# Mutating a nanobody against a bacterial helix-turn-helix regulator

Our target was a bacterial helix-turn-helix transcriptional regulator.

Target sequence: MAAPDPRSFLPLKPVDLEMLLALAEQDLHGYGLVQAISEHTDGLLVLDPGNLYRVVKRLLAEALIAEADRETADAAERRKYYRITPLGGRVLAKELDRLRLLVNATSTRQTIKRWTS

Starting nanobody, numbered sequentially like the target: EVQLVESGGGLVRAGGSLRLSCAASLRTESVFIKAMGWFRQDPGKEREFVAAIRMFSGRTSYPDSVKGRFTISKDNARNAVYLQMNNLKPEDTAVYYCAVDTGGGFELSSVDYWGQGTQVTVSS

Folding the sequences together gives this model.
Amino acid sequence: MAAPDPRSFLPLKPVDLEMLLALAEQDLHGYGLVQAISEHTDGLLVLDPGNLYRVVKRLLAEALIAEADRETADAAERRKYYRITPLGGRVLAKELDRLRLLVNATSTRQTIKRWTS
Amino acid sequence: EVQLVESGGGLVRAGGSLRLSCAASLRTESVFIKAMGWFRQDPGKEREFVAAIRMFSGRTSYPDSVKGRFTISKDNARNAVYLQMNNLKPEDTAVYYCAVDTGGGFELSSVDYWGQGTQVTVSS
């Protein structure tokens, strides 16, 4: 049984990229995900509960994330935490490399210079 | 399951330096180390946070008691972290425990794996 090729998931949707970035840093529950993504994107991407649910469900089905087994604070919270899987980590790494190559290309740099001054 | 190999403790005079090392070995890919660092403990007291580093971002954190004197760094290829301890004071004397948090919260209650501890003794 062969593991899926990480490249078959690329390119990622922007929201899927942000979800994987947030979960590579820390296991998070739904509120934590919305906050982390909003902060990382400077407010450009703020997920409402319905959109969050659909993204989480898709990423779970693709096995890029999983529910985390958290024995958290007794009085605090009974929330589902999510974590990035090894496959999710490999997919994230491949997408970041793709984007690194894109932004470092000579034509990209010249395009930026042309329209940002 | 994560196995931790610690090194670098010892006896040093006040004002001196030591460098601690901790390497984590993974048995399976199902474990994803998100934070590593150290706590320290005096006999009869709770373990006290000393330093942490986020293995993805490289962000570090320290309590005020060690800021400016201690520096944590990482080597992701080895799943290893290093603690450079400079300008050591007698109150830094403790057993230092490497810690791994697979969820990344890095609080005393959330640490998943602990090292066996290494003694650091700072003489006046």

Every structure and binding effect here was predicted by computation, not measured.

## Trial 1

We began with serine 30 to aspartate and glycine 105 to tyrosine, a pair predicted to benefit binding. In the binder's CDR3, Gly105 had only grazed the target's Gln26. Tyr105 lay against Gln26, Asp27 and Arg70 and hydrogen-bonded to the Asp27 backbone. Position 30, in CDR1, stayed peripheral, so the new ring was the likelier contributor, though neither mutation was tried alone. This design became the parent, our best so far.

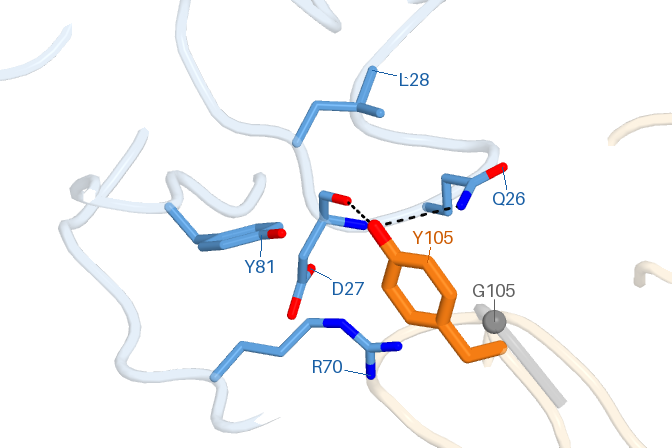
Glycine 105 to tyrosine near the target's Gln26, Asp27 and Arg70, with the old side chain gray, the new one orange and target residues blue. The close-ups each come from a single predicted structure, whose polar contacts are dashed; the text counts only contacts that most of the models share.

## Trial 2

Here's what arginine 54 to leucine did: it left predicted affinity about unchanged. In CDR2, Arg54 had met the target's Glu25 through packing, a salt bridge and a hydrogen bond to its backbone. Leucine hardly reached it. A new hydrogen bond from the binder's Gly104 backbone to the target's Gln26 may have compensated. We kept the parent.

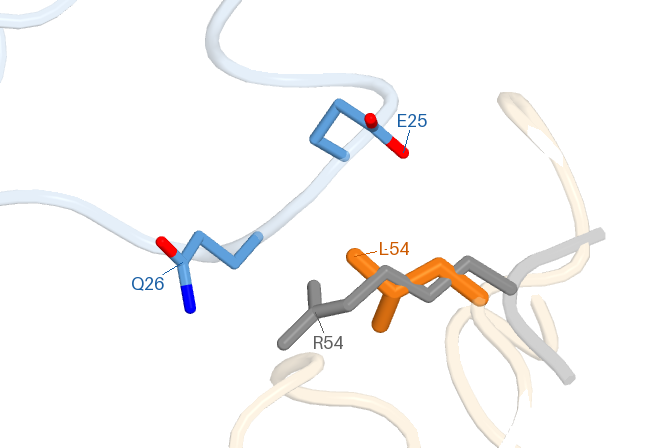
Arginine 54 to leucine beside the target's Glu25 and Gln26.

## Trial 3

I'd call serine 110 to leucine a loser for predicted binding. Both CDR3 side chains merely brushed the target's Arg70, and the binder's Glu29 even gained a salt bridge to the target's Arg90. The contacts didn't explain the decline, and serine stayed.

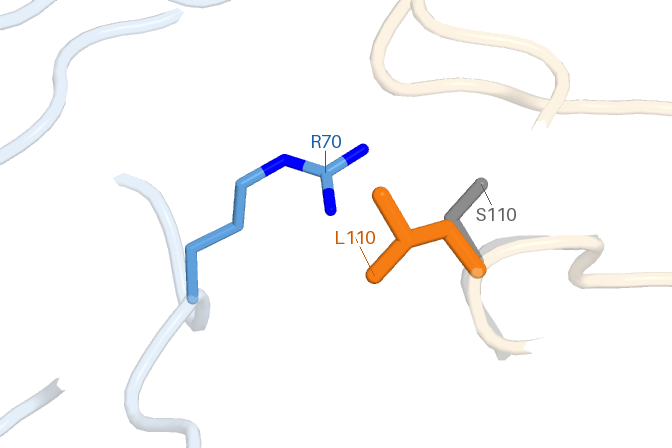
Serine 110 to leucine near the target's Arg70.

## Trial 4

With arginine 54 to lysine in place, the target was predicted to be engaged better than by the parent. Lysine preserved the packing and salt bridge with the target's Glu25, but exchanged the hydrogen bond to that residue's backbone for one to Gln26. Since leucine had matched arginine, the gain probably reflected lysine's particular fit rather than charge alone. This became the parent.

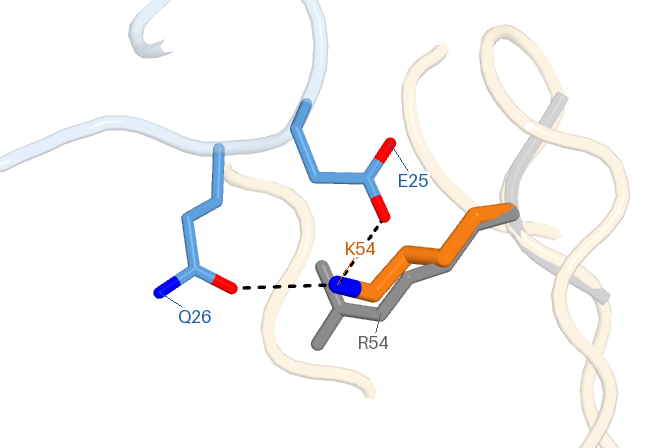
Arginine 54 to lysine beside the target's Glu25 and Gln26.

## Trial 5

So here's the deal with serine 57 to asparagine plus tyrosine 105 to serine: the variant was predicted to bind far worse. The binder's Ser57 had hydrogen-bonded to the target's Glu25, and Tyr105 had covered the neighboring loop. No reliable pose emerged, so losing the ring was only a suspect. We kept neither mutation.

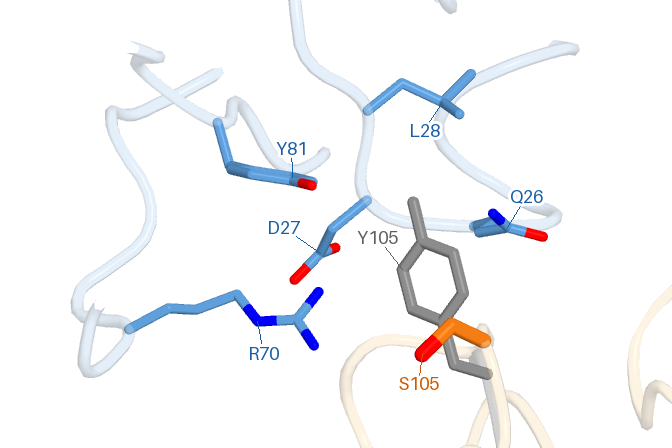
Tyrosine 105 to serine near the target's Gln26, Asp27 and Arg70.

## Trial 6

Next came lysine 34 to arginine, serine 57 to alanine, glycine 104 to arginine and tyrosine 105 to arginine, together highly detrimental to predicted binding. The binder's Lys34, in CDR1, had paired with the target's Asp27, hydrogen-bonded to the Leu23 backbone and rested against Ala24 and Gln26. Extra bulk and positive charge near the target's Arg70 and Arg83 may have clashed, but without a trustworthy pose, no single mutation could be blamed. The parent stood.

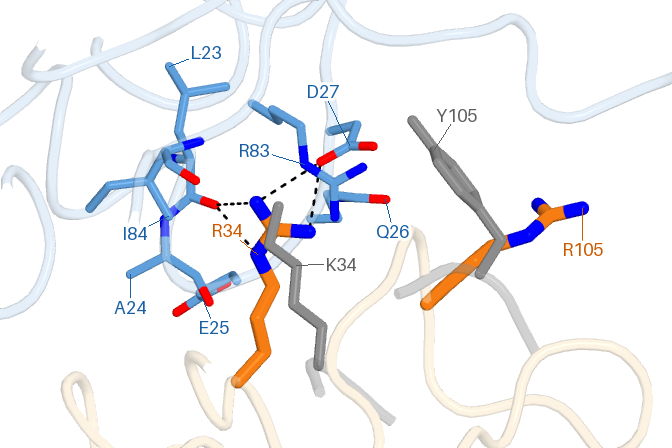
Lysine 34 to arginine and tyrosine 105 to arginine around the target's Leu23, Gln26, Asp27 and Arg83.

## Trial 7

What did phenylalanine 32 to isoleucine and phenylalanine 56 to leucine do? They kept predicted affinity about level. The binder's Ile32 held on to the target's Ile84 but let go of Ala24. Leu56 kept Ala24, lost Leu21 and Leu92, and picked up Glu25. These hydrophobic spots apparently didn't require aromatic rings. The parent was unchanged.

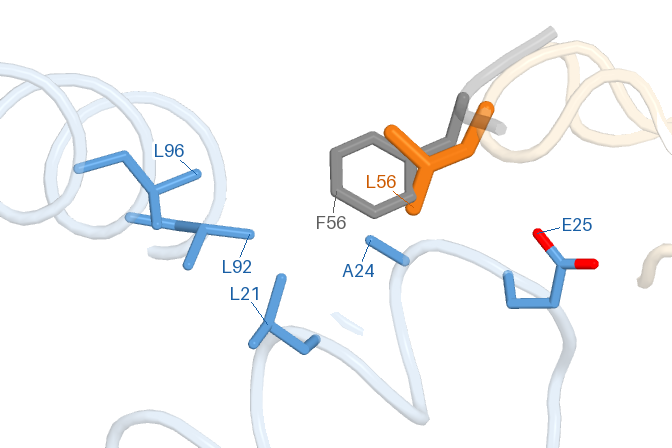
Phenylalanine 56 to leucine near the target's Leu21, Ala24, Glu25 and Leu92.

## Trial 8

Take glutamate 29 to lysine, aspartate 30 to alanine, tyrosine 105 to phenylalanine and serine 110 to asparagine: I'd call that set a heavy loser for predicted binding. It gave no dependable pose. Phenylalanine lacked the hydroxyl of the binder's Tyr105, while the other positions had only skimmed the target, although the charge changes could also have mattered. We discarded the set.

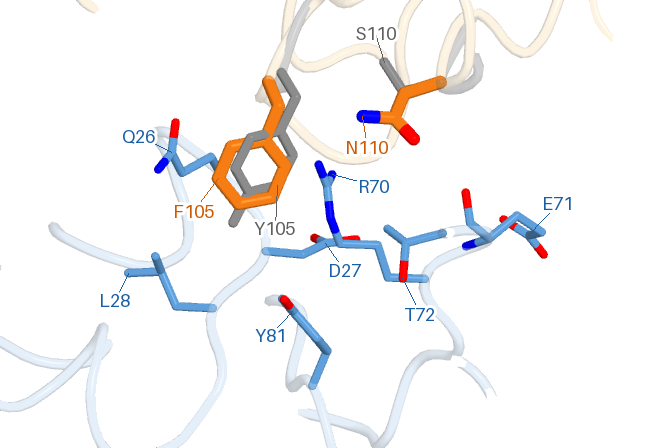
Tyrosine 105 to phenylalanine and serine 110 to asparagine, laid onto the parent's pose near the target's Gln26, Asp27 and Arg70.

## Trial 9

With aspartate 30 to serine, lysine 54 to arginine, phenylalanine 56 to leucine and glycine 103 to threonine, predicted engagement roughly matched the parent's. The binder's Arg54 resumed its earlier hold on the target's Glu25, and Leu56 packed only against Ala24. Thr103 preserved glycine's backbone-to-backbone hydrogen bond with the target's Asp27, suggesting room for a small side chain there. Nothing was carried forward.

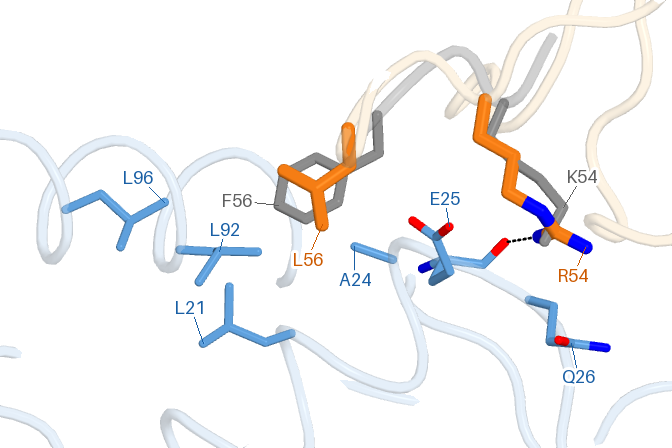
Phenylalanine 56 to leucine and lysine 54 to arginine near the target's Leu21, Ala24, Glu25 and Gln26.

## Trial 10

Now for phenylalanine 32 to isoleucine, phenylalanine 56 to leucine, arginine 59 to lysine and glycine 103 to serine: this variant was predicted to bind better. The binder's Ile32 sat against the target's Ile84, and Leu56 against Leu21 and Ala24. Position 59 stayed at the fringe of Glu25, and Ser103 kept the backbone bond to Asp27. The first two mutations had been neutral together, pointing to Lys59, Ser103 or the combination, but the contacts offered no clear reason. All four entered the new parent.

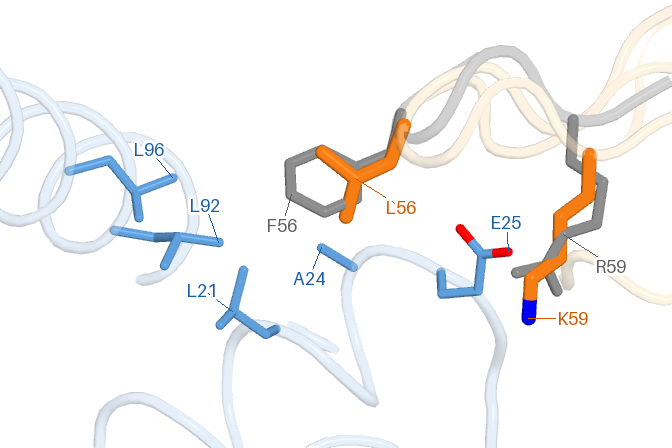
Phenylalanine 56 to leucine and arginine 59 to lysine near the target's Leu21, Ala24 and Glu25.

## Trial 11

As far as predicted binding went, aspartate 30 to serine with tyrosine 105 to isoleucine was detrimental. The binder's Ile105 packed only against the target's Gln26, giving up tyrosine's contacts with Asp27 and Arg70, and the binder's Glu107 lost a salt bridge to Arg70. Position 30 remained marginal, so tyrosine's reach and hydrogen bonding were probably what was missed. We stayed with the parent.

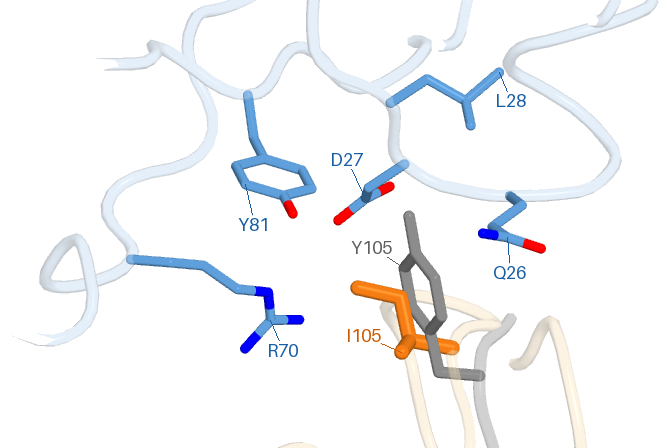
Tyrosine 105 to isoleucine near the target's Gln26, Asp27 and Arg70.

## Trial 12

Here's what glutamate 29 to aspartate, isoleucine 32 to phenylalanine, aspartate 101 to serine and glutamate 107 to lysine did: they left predicted affinity much the same. The binder's shorter Asp29 lost the salt bridge to the target's Arg90, and Lys107 lost the one to Arg70. Phe32 regained the target's Ala24, while position 101 made no lasting contact either way. Those bridges seemed dispensable, at least in this combination. The parent remained.

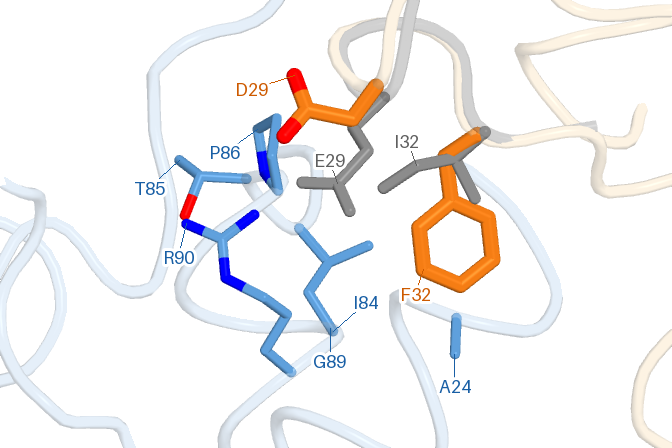
Isoleucine 32 to phenylalanine and glutamate 29 to aspartate near the target's Ala24, Ile84, Pro86 and Arg90.

## Trial 13

I'd call serine 57 to aspartate with serine 110 to glycine a major loser for predicted binding. The binder's Ser57 had hydrogen-bonded to the target's Glu25 through both backbone and side chain. An aspartate there would plausibly repel that glutamate, but no credible pose was found, and Gly110 could have contributed. Both serines stayed.

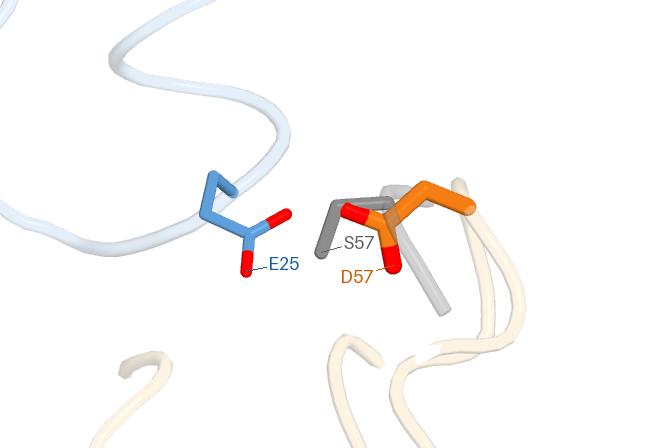
Serine 57 to aspartate beside the target's Glu25.

## Trial 14

With leucine 56 to valine and glycine 104 to serine, the target was predicted to be engaged far worse than by the parent. The binder's shorter Val56 lost the target's Leu21 and scarcely reached Ala24. Ser104 added a hydrogen bond to the Glu25 backbone and packing against Gln26, while the binder's Glu29 lost its bridge to Arg90. Lost hydrophobic packing may have outweighed the additions, or the loop may have needed glycine's flexibility. Neither mutation was retained.

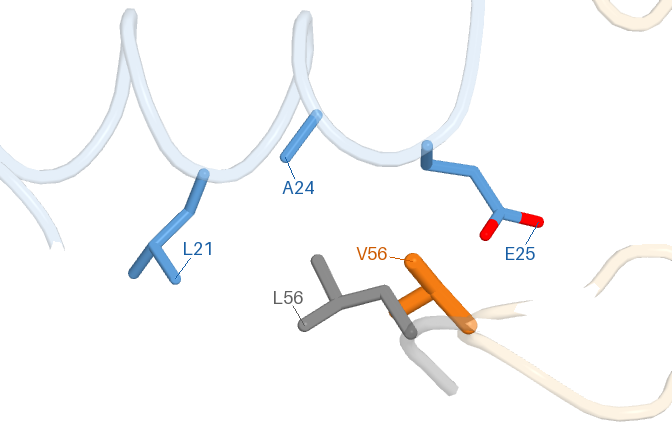
Leucine 56 to valine near the target's Leu21, Ala24 and Glu25.

## Trial 15

So here's the deal with serine 110 to arginine: predicted binding was worse. The binder's Arg110 grazed the target's Glu71 instead of Arg70, and Ile32 gained packing against the target's Thr85 and Pro86. Again the contacts gave no explanation, though the leucine and arginine results together suggested that bulk was unwelcome here. We kept serine.

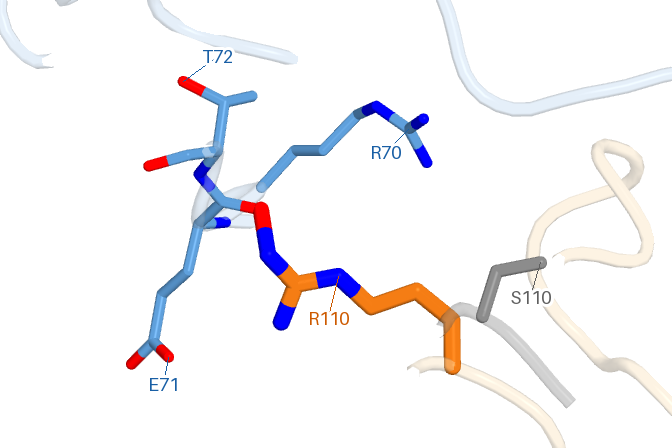
Serine 110 to arginine near the target's Arg70 and Glu71.

## Trial 16

Glutamate 29 to isoleucine with lysine 34 to tyrosine was strongly detrimental to predicted binding. No convincing pose remained. The pair removed the binder charges that had met the target's Arg90 and Asp27. Because the Arg90 bridge had seemed expendable, replacing the closely engaged Lys34 was the likelier cause. The parent stood.

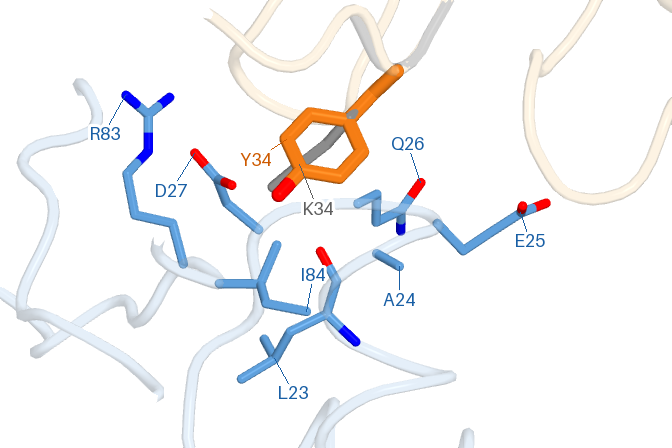
Lysine 34 to tyrosine, laid onto the parent's pose near the target's Leu23, Gln26, Asp27 and Arg83.

## Trial 17

And what did serine 57 to methionine do? It kept predicted affinity about the same. The binder's Met57 retained its backbone hydrogen bond to the target's Glu25 and packed against Glu25 and His40. That packing may have offset the loss of serine's side-chain bond and of the salt bridges from the binder's Glu29 and Lys54. The hydroxyl was apparently not essential, but we kept the parent.

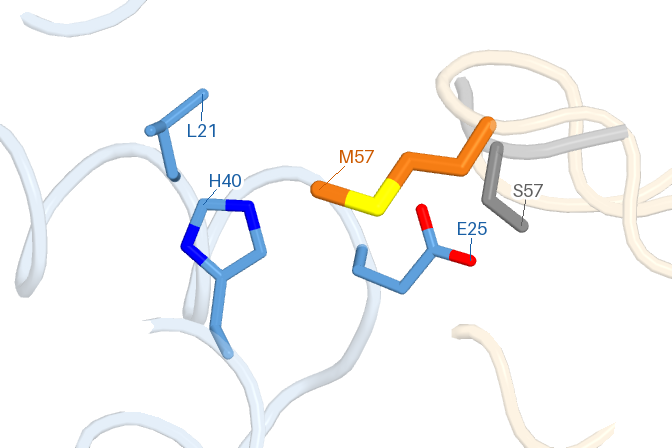
Serine 57 to methionine near the target's Glu25 and His40.

## What the predictions favored

The best design came from trial 10 and carried Asp30, Ile32, Lys54, Leu56, Lys59, Ser103 and Tyr105. It was predicted to bind far better than the starting nanobody, with moderate confidence in its interface.

Final sequence: EVQLVESGGGLVRAGGSLRLSCAASLRTEDVIIKAMGWFRQDPGKEREFVAAIKMLSGKTSYPDSVKGRFTISKDNARNAVYLQMNNLKPEDTAVYYCAVDTSGYFELSSVDYWGQGTQVTVSS

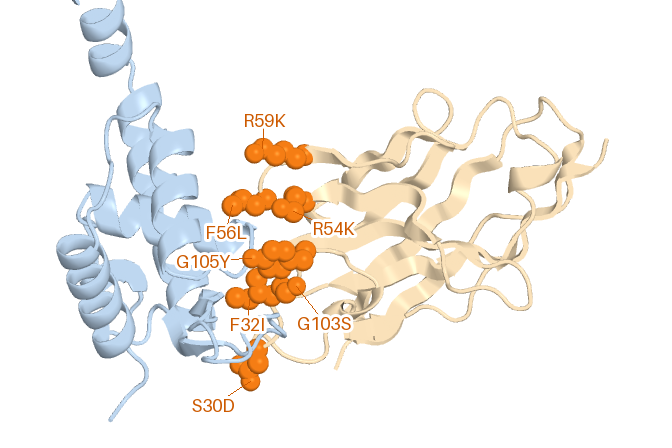
The final complex, with the target pale blue, the binder pale orange and side chains that differ from the start as orange spheres.

The modelled interface centered on the target's stretch from Leu21 to Asp27. On the binder, the predictions favored lysine at 34 facing Asp27, lysine at 54 facing Glu25 and Gln26, and tyrosine at 105 spanning Gln26, Asp27 and Arg70. They accepted isoleucine or phenylalanine at 32 against Ile84, and leucine or phenylalanine at 56 against Leu21 and Ala24. Backbone hydrogen bonds came from serine or methionine at 57 and a small residue at 103.

The clearest thing to avoid was bulk at binder position 110. More tentatively, since these mutations came in groups, the predictions argued against replacing Lys34, Gly104 or Tyr105, shrinking position 56 to valine, or placing an acid at 57 beside the target's Glu25.